The target is phenazine biosynthesis protein PhzF.

Target sequence: MDIFVVDAFTDQHFKGNSAAIMPVTTFPDASLMQRIAAENNLSETAFIKPTGDNTYAIRWFSPLTEIDFCGHATLASAFVLYQFYQLKGEITFTTEQVGTLTVKQAPNGNIEMNFPCQPGEEVEPPAALLKGLSITPTKVLKNRQAYIAVLPSEQAVQDVVCDSEQLKQLAPHDIAVTAQSTQYDFVSRYFWPANGGYEDPVTGSIHTALAPYWAEQLGKRELTAYQASQRGGVLQCKMIDNNRIIIAGSAVLYLRGKVYL

Starting binder: MADEYLEVEIEGVIARVFKAKSILSDRPKYLIQFIFTDADGEERRAMASYYPETGSLNFRRARYLAELGDGEEIVRLLIRIAKEIIRRYI

Predicted complex (target, then binder):
């Protein structure tokens, strides 16, 4: 059984968001896939199975549980298929939980994922959000996934300290912080204490809200984003027709091998 | 605006059930938040997604559970509680 460990949303090792990718001809039993993911002990293991012409079923596992969607592991899966299985053209991923995902490789080598836009609407900041951030946001938005706190500067995004006890009261929502940047169009960080964690290295899905916001603020359809976690990651965002968005990034192979069972 | 939820306690775990939608579509789902105490006495939280259209039940970002000494037992408990909630309230 082949395994690839890939860092997604980066062209440099030790950055971005890591995933294990395991191409299979048939899915093993769910219990076996779960045990393999536990043994790998990475944030996510994705199993991908061919089901048709350029069509793959995909399932994502954390070490203890199957998860319903993982954007960076999907990007990494497409990277493996393009780079090592020599696929060409659009790849369709089928899922049980979130429907169908389409992916392309751009001429520059980036992996492009197509998502619906999920823009945030401006809201009055909840007290827990204001108490939970060491820096007062200038504006707060909310979508189905997260509160989005616009901070005064890129330095504020880098410096902000989060009080998890306050922020977990915002369940079921996570928290993104964001600001305009000079090197990039915007920067962000992403926190998820209501879901039992703290900070995500790179969060592709929140860019379905961040990119529409900054596209409007900056008057641009194409944006470069930096998620300023400890590892860091770069995302390309392109607003397209029919309320959709391309979220793209590079990937780099860390490890390639075989699993013996 | 605060989100409405159903709160229940089952086997010492507080569960909060939110109506939601998939992040990639308008497909309806439920979010089930679990609030529990680990073996070290620390309050912990986990979240599951349940999709009525497919019957799928999956967790979100549960990696820290693998680092707990009783993480496997906790996951089995949370799955059992989620199935009970689905049967009785969803």
């Amino acid at each position: 059984m082949d395994i690839f460990v890939v860092d997604a949303f980066t062209d440099q090792h030790f950055k971005g968001n890591s995933a294990a990718i395991m191409p299979v001809t048939t899915f093993p039993d769910a219990s076996l896939m779960q045990r393999i993911a536990a043994e790998n002990n990475l944030s996510e293991t994705a199993f991908i199975k061919p089901t048709g012409d350029n069509t793959y079923a995909i399932r994502w596992f954390s070490p203890l549980t199957e998860i319903d969607f993982c954007g960076h592991a999907t990007l990494a899966s497409a990277f493996v298929l393009y780079q090592f299985y020599q696929l060409k053209g659009e790849i369709t991923f089928t899922t049980e939980q979130v429907g169908t995902l389409t992916v392309k490789q751009a001429p520059n080598g980036n992996i492009e994922m197509n998502f619906p836009c999920q823009p945030g609407e401006e809201v009055e900041p909840p007290a827990a959000l204001l108490k939970g951030l060491s820096i007062t946001p200038t504006k707060v938005l909310k979508n189905r996934q997260a509160y989005i706190a616009v901070l005064p500067s890129e330095q504020a995004v880098q410096d902000v300290v989060c009080d998890s006890e306050q922020l977990k009261q915002l369940a079921p929502h996570d928290i993104a912080v964001t600001a305009q940047s000079t090197q990039y169009d915007f920067v962000s960080r992403y926190f998820w204490p209501a879901n039992g964690g703290y900070e995500d290295p790179v969060t592709g899905s929140i860019h379905t809200a961040l990119a529409p916001y900054w596209a409007e603020q900056l008057g641009k359809r194409e944006l470069t984003a930096y998620q300023a976690s400890q590892r860091g990651g770069v995302l390309q965002c392109k607003m397209i027709d029919n309320n959709r968005i391309i979220i793209a990034g590079s990937a780099v192979l860390y490890l390639r091998g075989k699993v013996y069972l | 605006m605060a989100d409405e939820y159903l709160e229940v306690e089952i086997e010492g775990v507080i569960a909060r059930v939110f109506k939601a939608k998939s992040i990639l579509s308008d497909r309806p789902k439920y979010l089930i938040q679990f609030i529990f105490t680990d073996a070290d006495g620390e309050e912990r939280r986990a979240m599951a997604s349940y999709y009525p259209e497919t019957g799928s039940l999956n967790f979100r970002r549960a990696r820290y559970l693998a680092e707990l000494g009783d993480g496997e037992e906790i996951v089995r408990l949370l799955i059992r509680i989620a199935k009970e909630i689905i049967r009785r309230y969803i």

No experiment stands behind these structures or outcomes; all are computed predictions.

How do F18L and Y64F in the binder alter its interaction with the target? The predicted interaction is greatly diminished. In strand 2, F18 rests against target A171 and P172, but leucine reaches only P172. In helix 1, F64 keeps tyrosine's contact with target G196 and adds W192 and N195. Losing the ring at 18 may be the cost, though this trial cannot separate the changes. The starting design remains the parent.

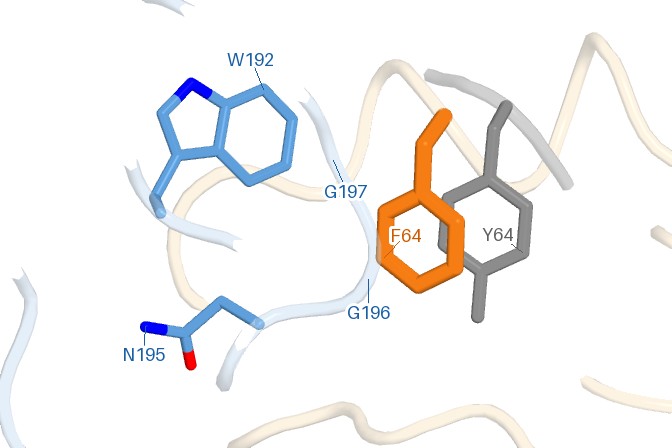
Y64F near target W192, N195 and G196, with the old side chain gray, the new one orange and target residues blue. The close-ups each come from a single predicted structure, whose polar contacts are dashed; a bond that most other predictions lack is treated as absent in the text.

Would the L24F/F59M variant be a stronger or a weaker candidate? Weaker, by prediction. Loop residue 24 keeps its hydrophobic neighbours, target F69, V98, L101 and F115, and adds P116. In strand 5, M59 still touches target T65 but loses the backbone hydrogen bond to E66, which may outweigh the added contact.

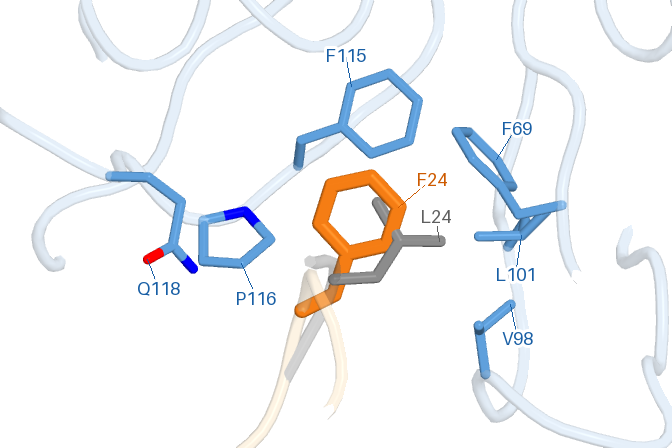
L24F among target F69, V98, L101, F115 and P116.

Does the R63H/A66L variant retain less affinity than the parent? Yes, it is predicted to retain less. In helix 1, R63 hydrogen-bonds to the backbone of target N41 and lies against L42 and S43; histidine meets only target P63. L66, like alanine, touches target P63 and L64, so arginine's lost reach is the likelier cause.

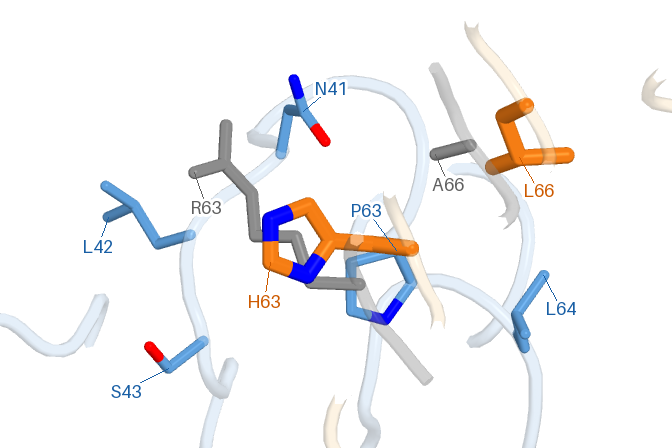
R63H and A66L beside target N41, L42, S43, P63 and L64.

True or false: would D26E with A62T boost affinity? False; predicted affinity stays about level. Either acid at loop position 26 forms a salt bridge with target R144. Loop residue A62 only grazes target S62 and T65, while threonine hydrogen-bonds to both. Losses elsewhere, including binder S49's bond to target D68, may offset this. The parent is kept.

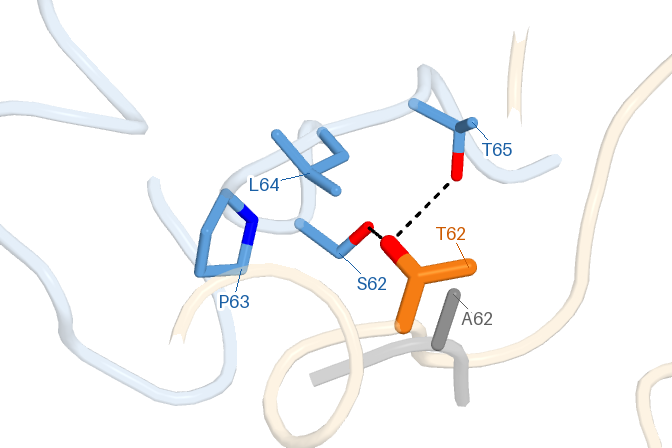
A62T beside target S62 and T65.

What do A62Q and L65A do to binding? They impair it in the model. Glutamine at loop position 62 leans on target L64 instead of skimming S62 and T65. In helix 1, A65 still touches target L64, though it presumably covers less of that hydrophobic side chain than leucine does.

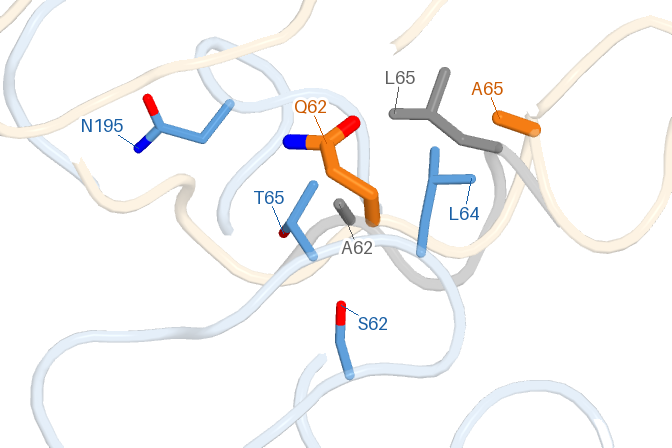
A62Q and L65A near target S62, L64 and T65.

Is binding gained or reduced with Y51S and L65Q? Reduced, the prediction says. In strand 4, Y51 lies against target D68 and Q97 and hydrogen-bonds to D68; serine keeps only the Q97 contact. Q65 gives up target L64 and finds no lasting partner. Either loss could matter.

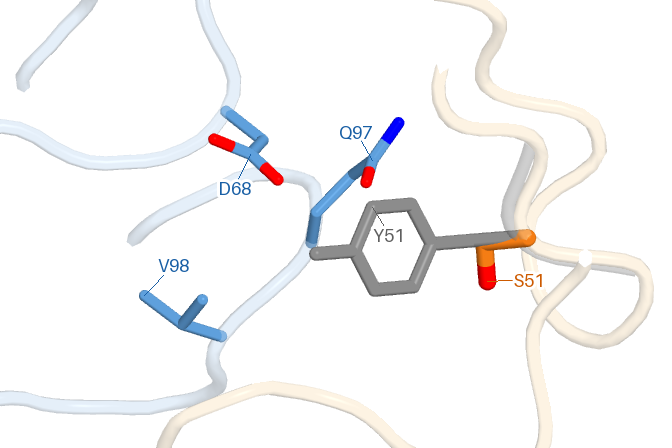
Y51S with target D68, Q97 and V98.

How do F18M and R63Q alter the interaction? The computed interaction is sharply diminished. M18 keeps target P172 but misses A171. Q63 keeps target S43 but loses L42 and the bond to N41's backbone. Binder D26 also loses its salt bridge to target R144. Both positions echo earlier trials, though neither is tested alone.

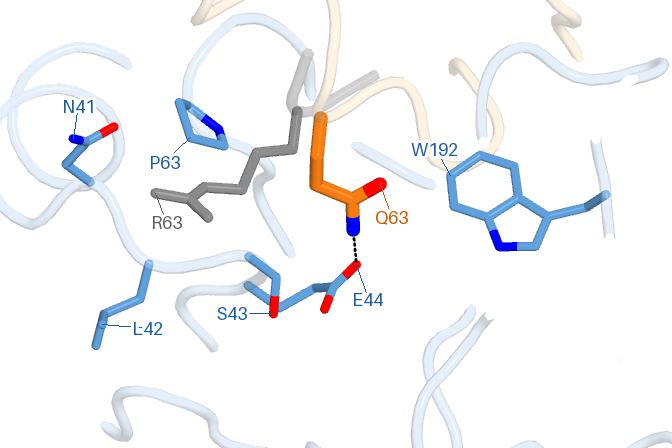
R63Q near target N41, L42 and S43.

Would F18M with L31I make a stronger or a weaker candidate? Much weaker, it seems from the prediction. In strand 3, isoleucine preserves leucine's contact with target P172, while M18 again misses target A171. Every trial that removes the aromatic ring at 18 has fallen steeply, whatever the accompanying change, suggesting that a broad, flat side chain suits this patch.

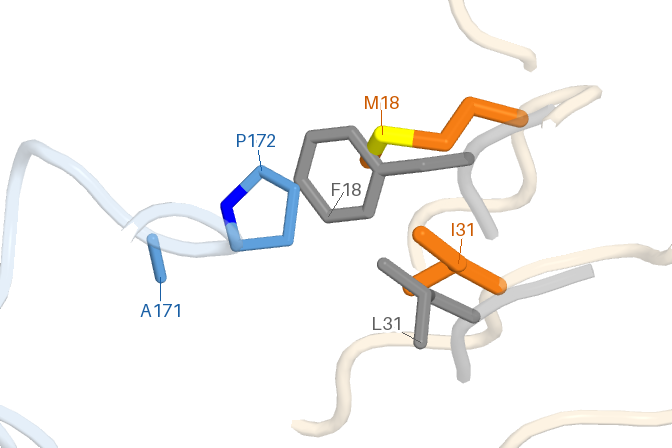
F18M and L31I beside target A171 and P172.

Does the S22Y/Y51K variant retain less affinity than the parent? Yes, its expected affinity is lower. Loop residue 22 keeps its backbone hydrogen bond to target R144. K51 still touches target D68 and Q97, and trades tyrosine's hydrogen bond for a salt bridge to D68. These contacts do not readily explain the drop, although both serine and lysine at 51 lack tyrosine's ring.

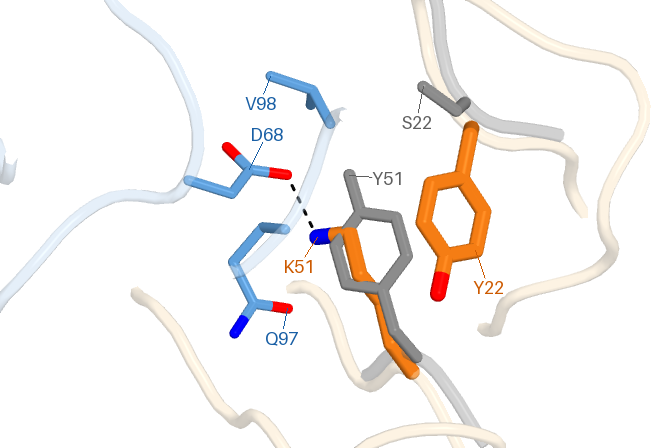
Y51K and S22Y, with target D68, Q97 and V98.

True or false: would D3Q with K21Y raise affinity? False; computed affinity hardly moves. Loop residue 3 stays against target P172 but loses its salt bridge to K142 and hydrogen bond to H173. In strand 2, Y21 keeps contact with target R144 without lysine's repelling positive charge. Loss and relief may cancel, and the starting design is still the parent.

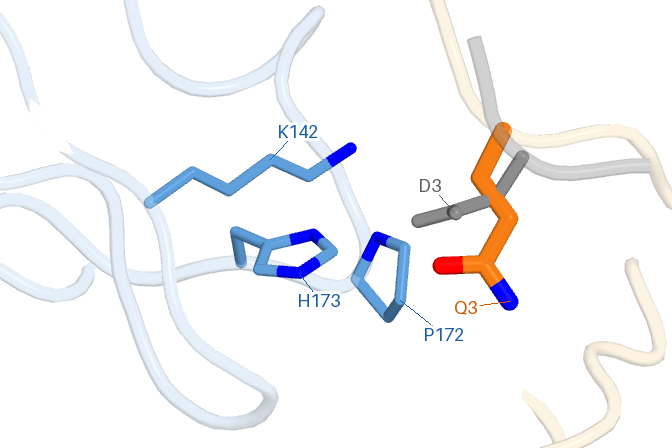
D3Q near target K142, P172 and H173.

What do Y50W and N58F do to binding? They enhance predicted binding, and this variant becomes the parent. In strand 5, F58 gives up asparagine's hydrogen bond to target Q97 but still lies across E66, I67, D68 and Q97, perhaps covering them more fully. Binder R60 also gains contact with target N195. Residue 50, in strand 4, has no stable target contact in either form, but tryptophan could help indirectly.

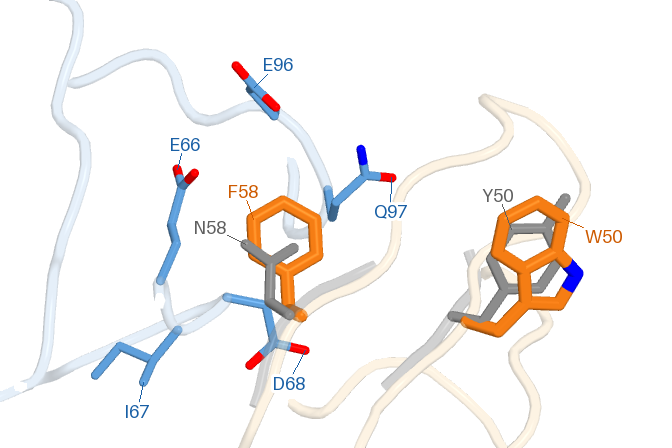
N58F and Y50W, with target E66, I67, D68 and Q97.

Is binding gained or reduced with I23M and K29P? Greatly reduced in the model, so neither is kept. Loop residue 23 retains target F69 and its backbone bond to Q118, exchanging Q145 for F115 and S205. In strand 3, proline removes K29's salt bridge to target D68. Lacking a backbone amide hydrogen, proline may also disturb the sheet, making it the likelier culprit.

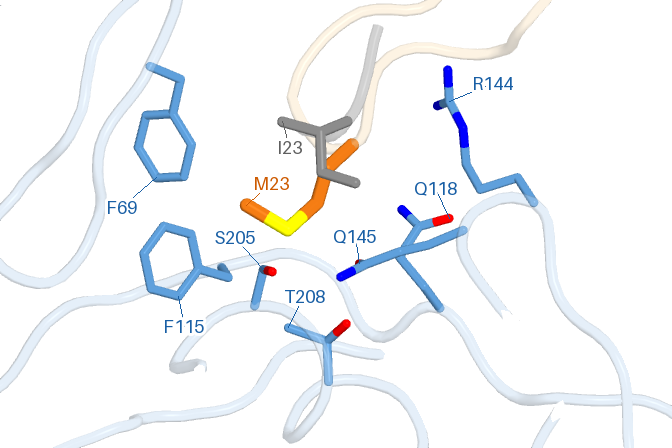
I23M among target F69, F115, Q118, Q145 and S205.

How do Q33N and T54L alter the interaction? The modelled interaction is enhanced, and both changes pass into the parent. In strand 3, the shorter N33 preserves the hydrogen bond to target A194's backbone. Loop residue 54 trades a hydrogen bond to target Q97 for close contact with E96 and Q97. As at 58, a nonpolar side chain may do well by covering the carbon portions of polar residues, though Q33N could share the credit.

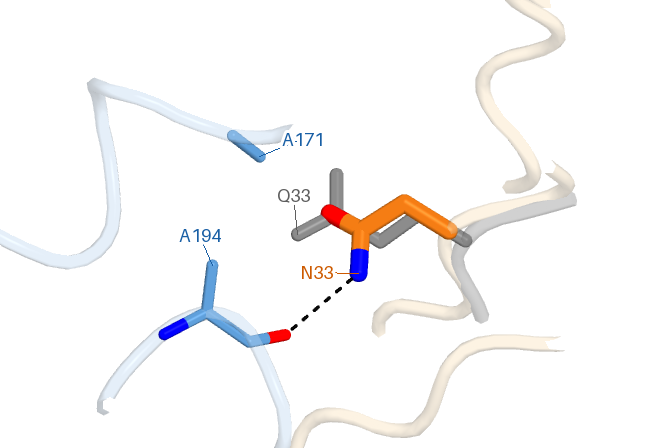
Q33N near target A171 and A194.

Would the F18Y/S25N variant be a stronger or a weaker candidate? Neither; it is predicted to be about equivalent, and the parent stays. Y18 rests on target P172 and hydrogen-bonds to A171's backbone, consistent with a preference for an aromatic ring here. Loop residue 25 exchanges its backbone bond to target R144 for contact with V98.

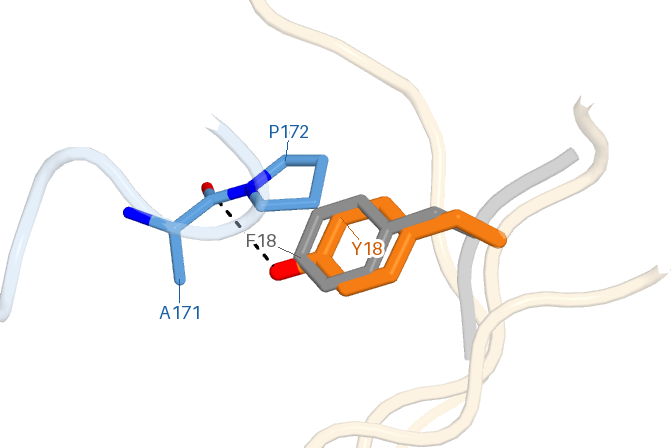
F18Y beside target A171 and P172.

The best design overall carries Q33N, Y50W, T54L and N58F, has a confidently modelled interface, and is predicted to bind better than the start.

Final binder: MADEYLEVEIEGVIARVFKAKSILSDRPKYLINFIFTDADGEERRAMASWYPELGSLFFRRARYLAELGDGEEIVRLLIRIAKEIIRRYI

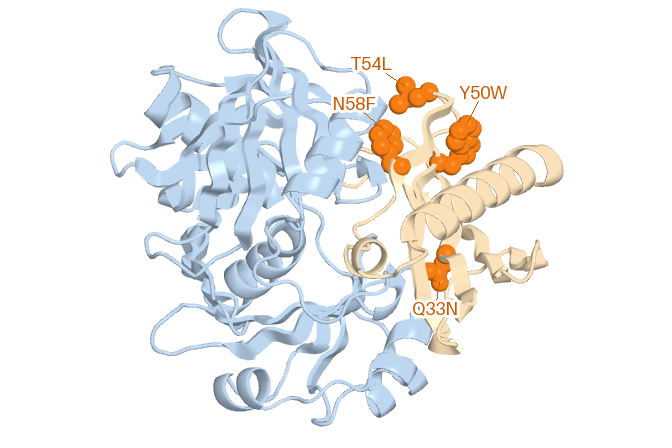
The whole final complex, with the target pale blue, the binder pale orange and side chains that differ from the start as orange spheres.

So what does this target want from a binder? With the caution that every change came paired, the predictions favor an aromatic ring at binder position 18 against target A171 and P172. They favor binder Y51, L54 and F58 covering the target surface formed by E66 to D68, E96 and Q97, in a design that also has N33 and W50. They favor keeping binder K29 paired with target D68, binder R63 reaching target N41 to S43, and binder F59 with its backbone bond to target E66.

Binder positions 3, 21, 25 and 26 appear more tolerant. The predictions argue against leucine or methionine at 18, serine or lysine at 51, shorter side chains at 63, proline at 29 and, less clearly, replacing leucine at 24 or 65. A new hydrogen bond or salt bridge alone is no assurance of better predicted binding.